A glutamate on a surface loop stands out in this site on 2-iminobutanoate/2-iminopropanoate deaminase from Paraburkholderia: the starting nanobody surrounds it with three aromatic side chains and a lysine.

Target sequence: MEIQRVDAGARLSQAVKAGGLVFTVGQVATRTPGADVVTQVKDILDQIDGLLEKTGSSKELLVSATVYLADLAHFNDLNSVWDKWVVPGSTPARTTVHAQLLSPDYAVEIAVVAAAL

Starting nanobody: QVQLVESGGGLVQAGGSLRLSCAASGFTFSDYQMYWYRQAPGKEREWVAAISPDGGKARYADSVKGRFTISRDNAKNTVYLQMNSLKPEDTAVYYCNVKVKESTGTRKAYWGQGTQVTVSA

A model of the two together, with the target as the first chain:
């Protein structure tokens, strides 16, 4: 089984492809830290789209998504962006939980698993 | 400008076959994954199949696995959907789709006009 790593660093890779699946790291809004939740979710989902593309996948092939929210009050704002982004009929198994993130600049973190082409 | 033009739809009896084509222009076709979607009356547009840029790998929605085959001819800038063992529930407008990275760095989804497939009992 071949393992492909995308943007591998000393501590982690941004994505790993193995066994017909792609696993992304938990993505935070590195381009828009401190922005409102809607802006951060758009940033995160664009980064995820890029990682899936680099590994021969796409959001049509999502299997699983884990969403970490710093504040439960943001749930509707998260969904307003998420619902426009996901593909009807191809939605992943999504889990959303409250969690303290590593920096107060980040309101949301999202990790996904997708099937690869 | 990106253009996608679907063709090959029509009326067919259940158990029959159709082959759809999508002619693509305005982007480097061989660099991009290509997709088929469909939309039945009163329903949301749903994903059907995807194919890798070189045509070597494909994925399908569960509802069509074993019956539909996506393929591409990069010399002709064309993606195909062979639909076999058609069922009335396959009745829909079928759309070709690509997600193209724009010069601004954003990705934009492009759609064809669609081609109607009607499967009679």
């Amino acid at each position: 089984m071949e393992i492909q790593r995308v943007d591998a660093g000393a501590r982690l890779s941004q994505a790993v492809k193995a066994g017909g699946l792609v696993f992304t790291v938990g993505q935070v809004a590195t381009r828009t830290p401190g922005a409102d939740v809607v802006t951060q979710v758009k940033d995160i989902l664009d980064q995820i789209d890029g990682l899936l593309e680099k590994t021969g996948s796409s959001k049509e092939l999502l299997v699983s998504a884990t969403v970490y929210l710093a504040d439960l009050a943001h749930f509707n704002d998260l969904n307003s962006v998420w619902d426009k982004w996901v593909v009807p009929g191809s939605t992943p198994a999504r889990t959303t939980v409250h969690a303290q993130l590593l920096s107060p600049d980040y309101a949301v973190e999202i990790a996904v698993v997708a099937a690869a082409l | 400008q990106v253009q996608l033009v679907e063709s090959g739809g029509g009326l067919v009896q259940a158990g029959g076959s159709l082959r759809l084509s999508c002619a693509a222009s305005g982007f480097t076709f061989s660099d991009y994954q290509m997709y088929w979607y469909r939309q039945a009356p009163g329903k949301e547009r749903e994903w059907v199949a995807a194919i890798s840029p070189d045509g070597g790998k494909a994925r399908y929605a569960d509802s069509v696995k074993g019956r539909f085959t996506i393929s591409r001819d990069n010399a002709k800038n064309t993606v195909y959907l062979q639909m076999n063992s058609l069922k009335p529930e396959d009745t829909a407008v079928y759309y070709c789709n690509v997600k193209v990275k724009e010069s601004t760095g954003t990705r934009k989804a492009y759609w064809g006009q669609g081609t109607q497939v009607t499967v009679s009992a």

Residues are numbered sequentially along each chain, not by an antibody scheme. That glutamate is target Glu60. To one side lies a helix bearing Asp46, Asp49 and Glu53, and to another the chain's last residue, Leu117. All structures and binding effects here are computed, and none has been tested experimentally. Each variant is compared with the working design, the best so far.

## Variant 1: Arg59Tyr

Arg59Tyr, in CDR2, is predicted to destabilize the complex severely. The arginine lies against target Leu61 and Leu117 and hydrogen-bonds to the backbone of Gly20 and Ala116. With tyrosine, no reliable binding arrangement emerges, perhaps because a rigid ring cannot reproduce that combination of reach and hydrogen bonding.

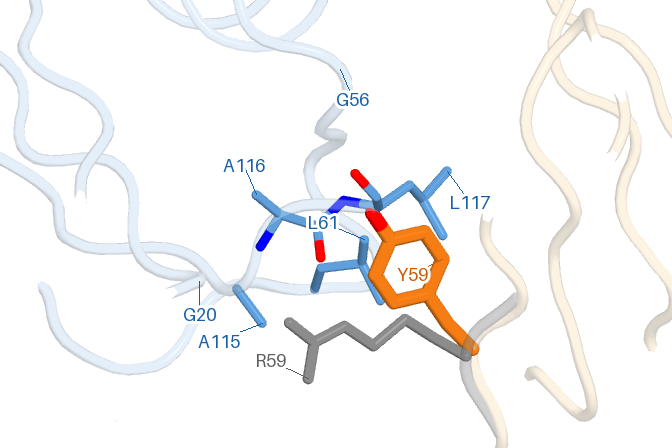
Arg59Tyr overlaid on the earlier pose near target Gly20, Leu61, Ala116 and Leu117, with the old side chain gray, the new one orange and target residues blue. Only one of the repeated predictions is pictured each time, with dashes for its possible hydrogen bonds; the description keeps to bonds found in a majority of the models.

## Variant 2: Gln33Arg

The predicted effect of Gln33Arg, in CDR1, is strongly negative. Glutamine rests against target Leu117, whereas the arginine variant cannot be placed with confidence. A longer, charged side chain may fit this spot poorly.

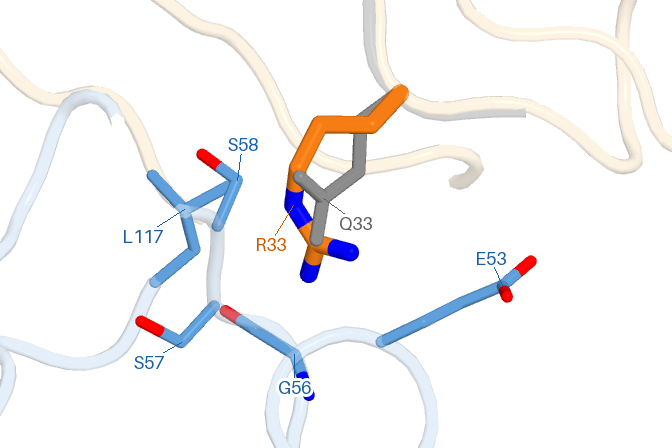
Gln33Arg overlaid on the earlier pose near target Glu53, Ser57 and Leu117.

## Variant 3: Tyr35Ala

Tyr35Ala, also in CDR1, underperforms badly in silico. Tyrosine covers target Ser58 and Glu60 and hydrogen-bonds to Ser58. Alanine yields no dependable complex, plausibly because removing the ring leaves a hollow in the middle of the interface.

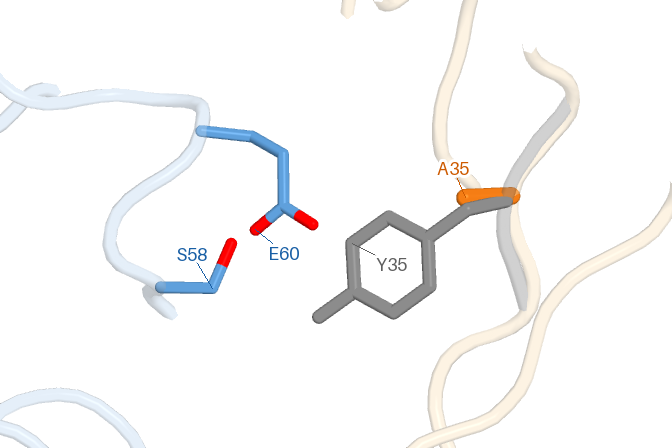
Tyr35Ala overlaid on the earlier pose near target Ser58 and Glu60.

## Variant 4: Tyr32Leu

Tyr32Leu, in CDR1, outperforms the working design in silico. Tyrosine makes no consistent target contact, leucine only grazes target Glu53, and binder Ala50 loses its contact with Leu117. These changes do not explain the gain. Leu32 is carried forward.

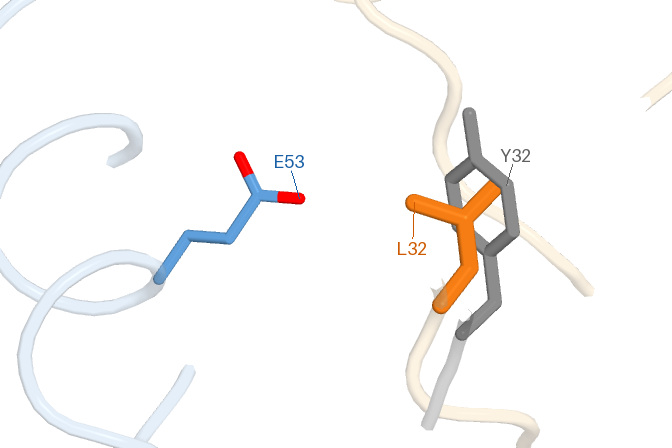
Tyr32Leu beside target Glu53.

## Variant 5: Ser52Asp

For Ser52Asp, in CDR2, the predicted effect is sharply negative. Serine just brushes target Leu117, yet aspartate leaves the pose uncertain. A lightly contacting residue may still have little room for extra bulk or charge.

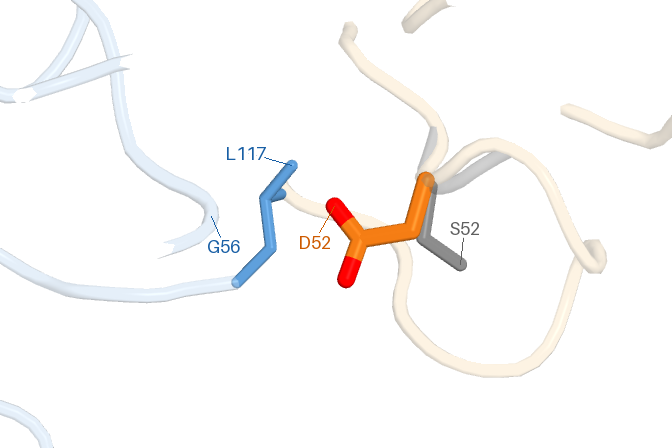
Ser52Asp overlaid on the earlier pose near target Gly56 and Leu117.

## Variant 6: Arg59Gly

Arg59Gly underperforms by a wide margin in silico. Glycine has no side chain to cover target Leu61 and Leu117 or to bond with the Ala116 backbone, and no convincing pose remains. The CDR2 arginine appears to be an anchor.

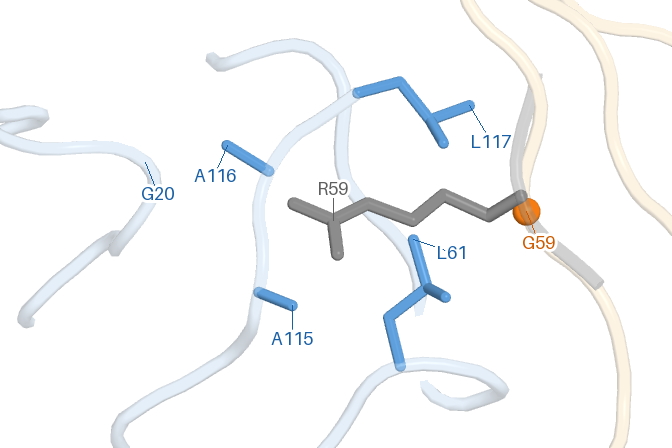
Arg59Gly near target Leu61, Ala116 and Leu117.

## Variant 7: Lys57Leu

Lys57Leu, in CDR2, is predicted to destabilize the complex. Both side chains touch target Leu117, and leucine removes a positive charge near target Lys17, which might seem helpful. Elsewhere, binder Tyr35 regains a hydrogen bond to Ser58, while binder Gln33 loses one to the backbone of target Ser57. The branched side chain may shift the fit unfavorably.

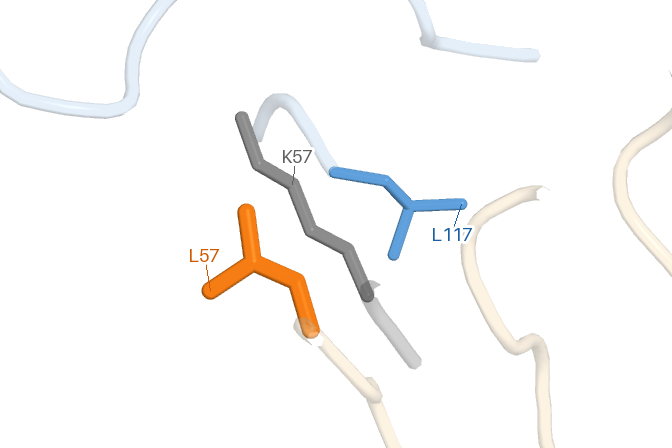
Lys57Leu beside target Leu117.

## Variant 8: Leu32Asp

Leu32Asp has a large negative predicted effect. Where leucine grazes target Glu53, aspartate sets one negative charge near another. Repulsion probably outweighs the added contacts of binder Ala50 with Leu117 and binder Arg107 with Glu53.

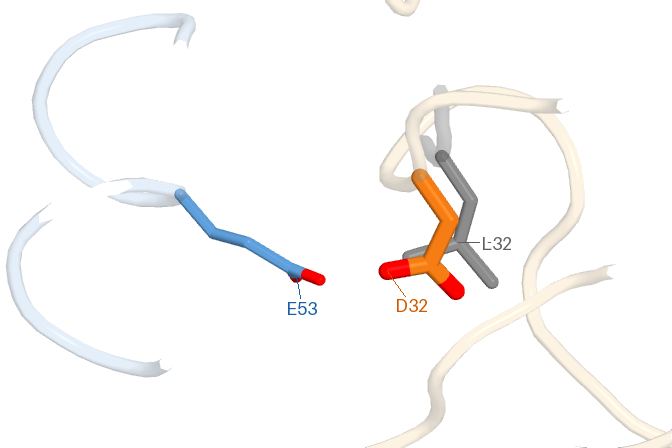
Leu32Asp beside target Glu53.

## Variant 9: Tyr35Phe

Tyr35Phe is predicted to stabilize the complex substantially. Both rings sit against target Ser58 and Glu60, and in the working design the tyrosine hydroxyl no longer bonds to Ser58. Burying a polar group without a partner is costly, so deleting it may help. Together with the alanine result, this suggests that the ring is what matters. Phe35 joins the working design.

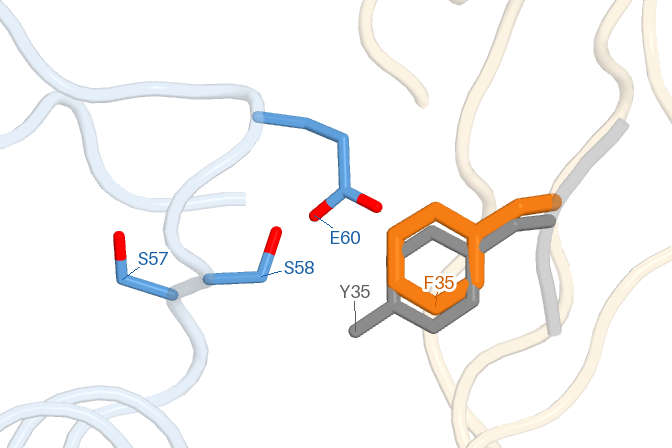
Tyr35Phe near target Ser57, Ser58 and Glu60.

## Variant 10: Lys99Arg

The predicted effect of Lys99Arg, in CDR3, is positive. Both residues form a salt bridge with target Glu60, but arginine's flat guanidinium group may meet the carboxylate with better geometry. The gain comes even though binder Arg107 loses contact with Asp49. Arg99 is kept.

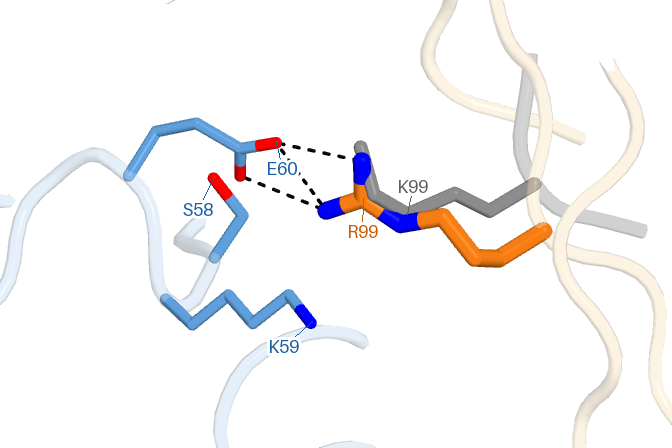
Lys99Arg near target Ser58, Lys59 and Glu60.

## Variant 11: Arg107Tyr

Arg107Tyr, in CDR3, is predicted to destabilize the complex greatly. The arginine forms salt bridges with target Asp46 and Glu53, and its backbone hydrogen-bonds to Asp46. Neutral tyrosine gives no trustworthy pose, which suggests that this acidic helix needs a positive partner.

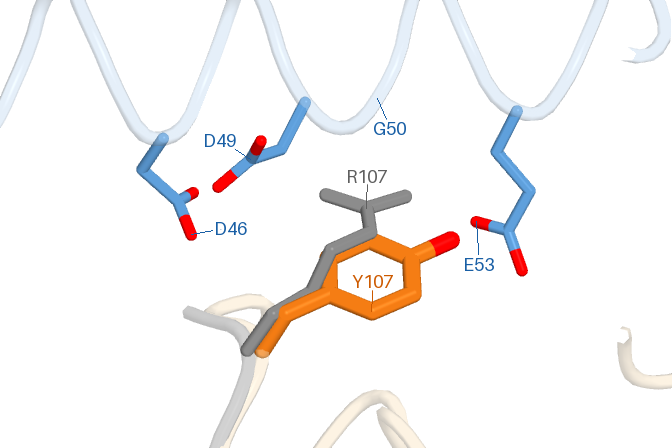
Arg107Tyr overlaid on the earlier pose near target Asp46, Asp49 and Glu53.

## Variant 12: Arg59Phe

Arg59Phe underperforms in silico. The ring contacts target Leu61, Ala116 and Leu117 but cannot make arginine's hydrogen bond to the Ala116 backbone. Binder Gln33 also leaves Leu117, while binder Arg107 gains contacts with Asp46 and Asp49. Nonpolar packing seems to replace only part of what arginine supplies.

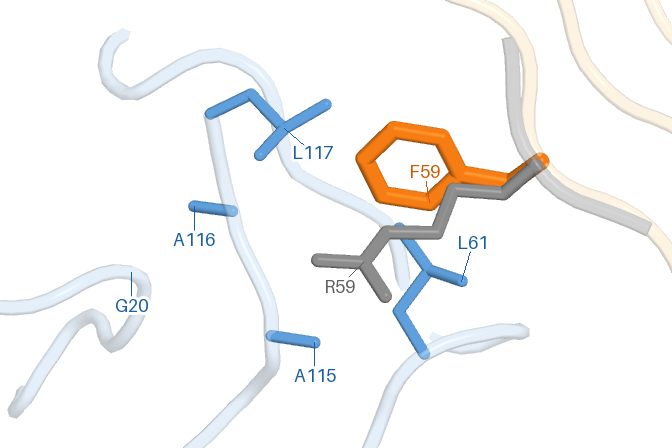
Arg59Phe near target Leu61, Ala116 and Leu117.

## Variant 13: Gln33Arg

Applied to the current working design, Gln33Arg again has a strongly negative predicted effect. Glutamine touches target Leu117 and bonds to the backbone of target Ser57. Arginine gives up both, instead contacting Glu53 and Gly56 and bonding to the Glu53 backbone. Binder Lys57 and Arg107 also gain backbone hydrogen bonds, but these apparently cannot compensate.

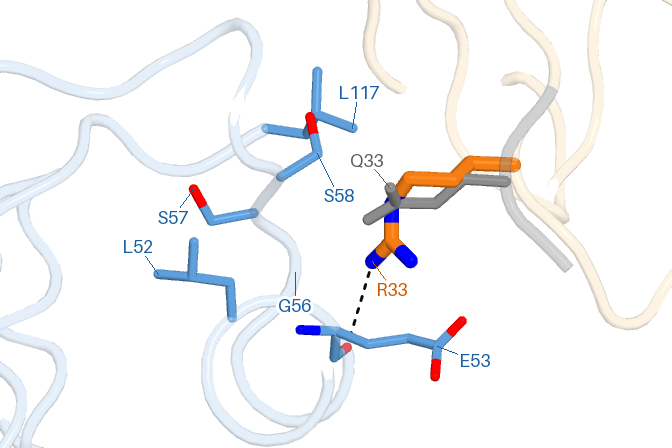
Gln33Arg near target Glu53, Gly56, Ser57 and Leu117.

## Variant 14: Ser52Arg

Ser52Arg falls far short of the working design in silico. Replacing the small serine beside target Leu117 again leaves no credible pose. Since both charges fare badly, crowding or the cost of burying any charge is a likelier cause than the sign.

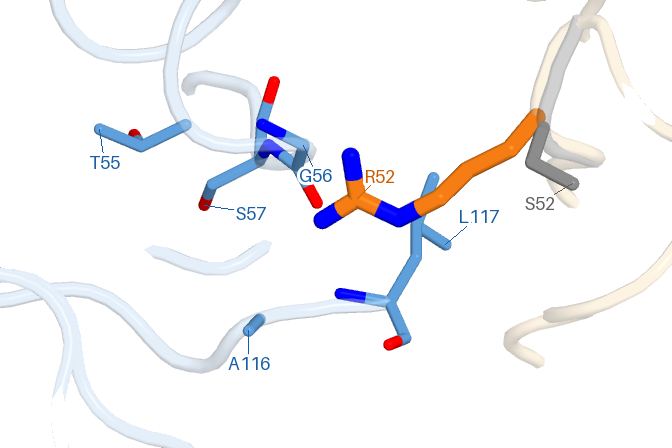
Ser52Arg overlaid on the earlier pose near target Gly56, Ala116 and Leu117.

## Variant 15: Gln33Leu

Gln33Leu is predicted to destabilize the complex markedly. Leucine preserves the contact with target Leu117 but loses the hydrogen bond to the backbone of target Ser57, while binder Arg107 gains contacts with Asp46 and Asp49. Both leucine and arginine miss the Ser57 bond, pointing to glutamine's length and amide as the useful features.

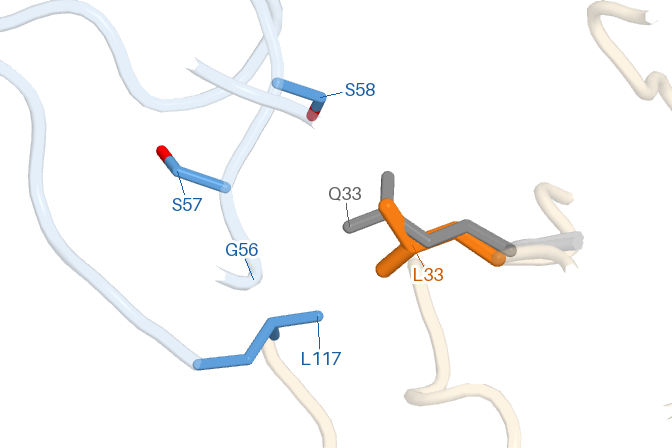
Gln33Leu near target Ser57 and Leu117.

## Variant 16: Lys57Ser

Lys57Ser leaves predicted binding essentially unchanged. Serine still touches target Leu117, and binder Arg107 trades its Asp46 salt bridge for contact with Asp49. The lysine's charge thus looks dispensable, and the earlier leucine penalty may reflect shape or greasiness. The working design keeps Lys57.

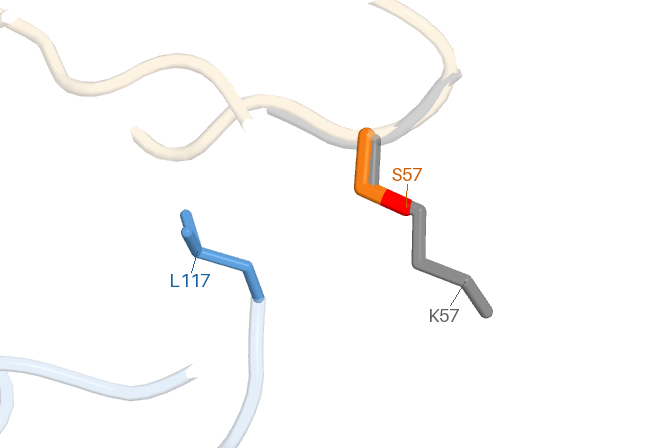
Lys57Ser beside target Leu117.

## Variant 17: Leu32Tyr

Leu32Tyr, which restores the original residue, is neutral in silico. Either side chain only skims target Glu53. Leucine's earlier advantage does not reappear alongside Phe35 and Arg99, so it may depend on context. Leu32 stays.

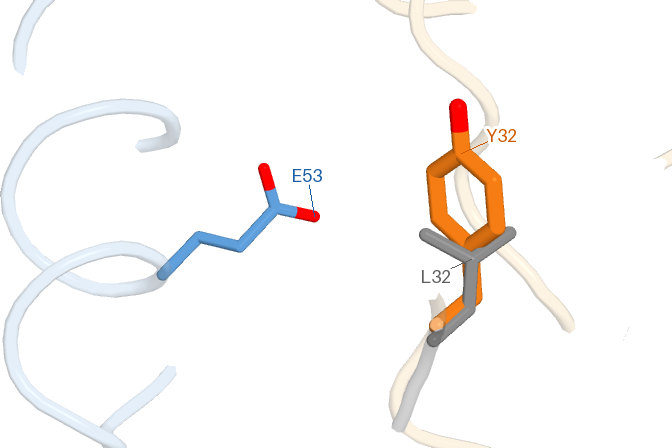
Leu32Tyr beside target Glu53.

## The resulting design

The best design overall is Tyr32Leu+Tyr35Phe+Lys99Arg. It far outperforms the starting nanobody in silico, and its interface is modeled with confidence.

Final sequence: QVQLVESGGGLVQAGGSLRLSCAASGFTFSDLQMFWYRQAPGKEREWVAAISPDGGKARYADSVKGRFTISRDNAKNTVYLQMNSLKPEDTAVYYCNVRVKESTGTRKAYWGQGTQVTVSA

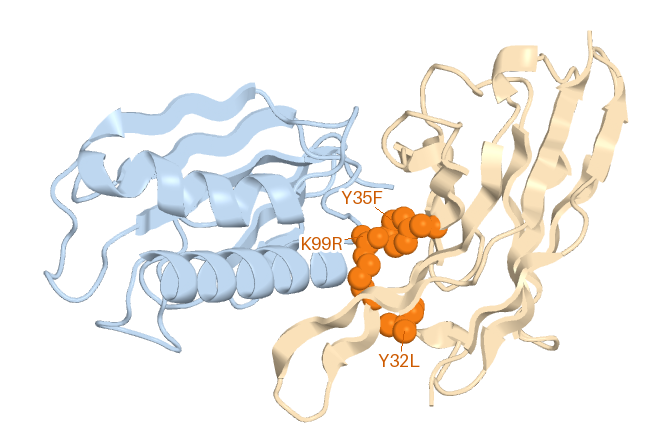
The whole final complex, with the target pale blue, the binder pale orange and the side chains that differ from the start as orange spheres.

## What this target wants

Around target Glu60, the predictions favor an aromatic ring without a hydroxyl at binder position 35 and arginine at 99. Framework Tyr37 and Trp47 complete that enclosure, although neither was varied. The acidic helix calls for a positive side chain, supplied by binder Arg107.

Near target Leu117, the models prefer side chains that both pack and hydrogen-bond to the target backbone: binder Gln33 reaching target Ser57, and binder Arg59 reaching target Ala116. Binder position 52 does best as a small, neutral serine, while 57 accepts lysine or serine and 32 accepts leucine or tyrosine.

In the binder, the predictions argue against an acid at 32, leucine at 57, charged bulk at 52, losing the ring at 35, and trading away Gln33, Arg59 or Arg107, even when new contacts appear in return.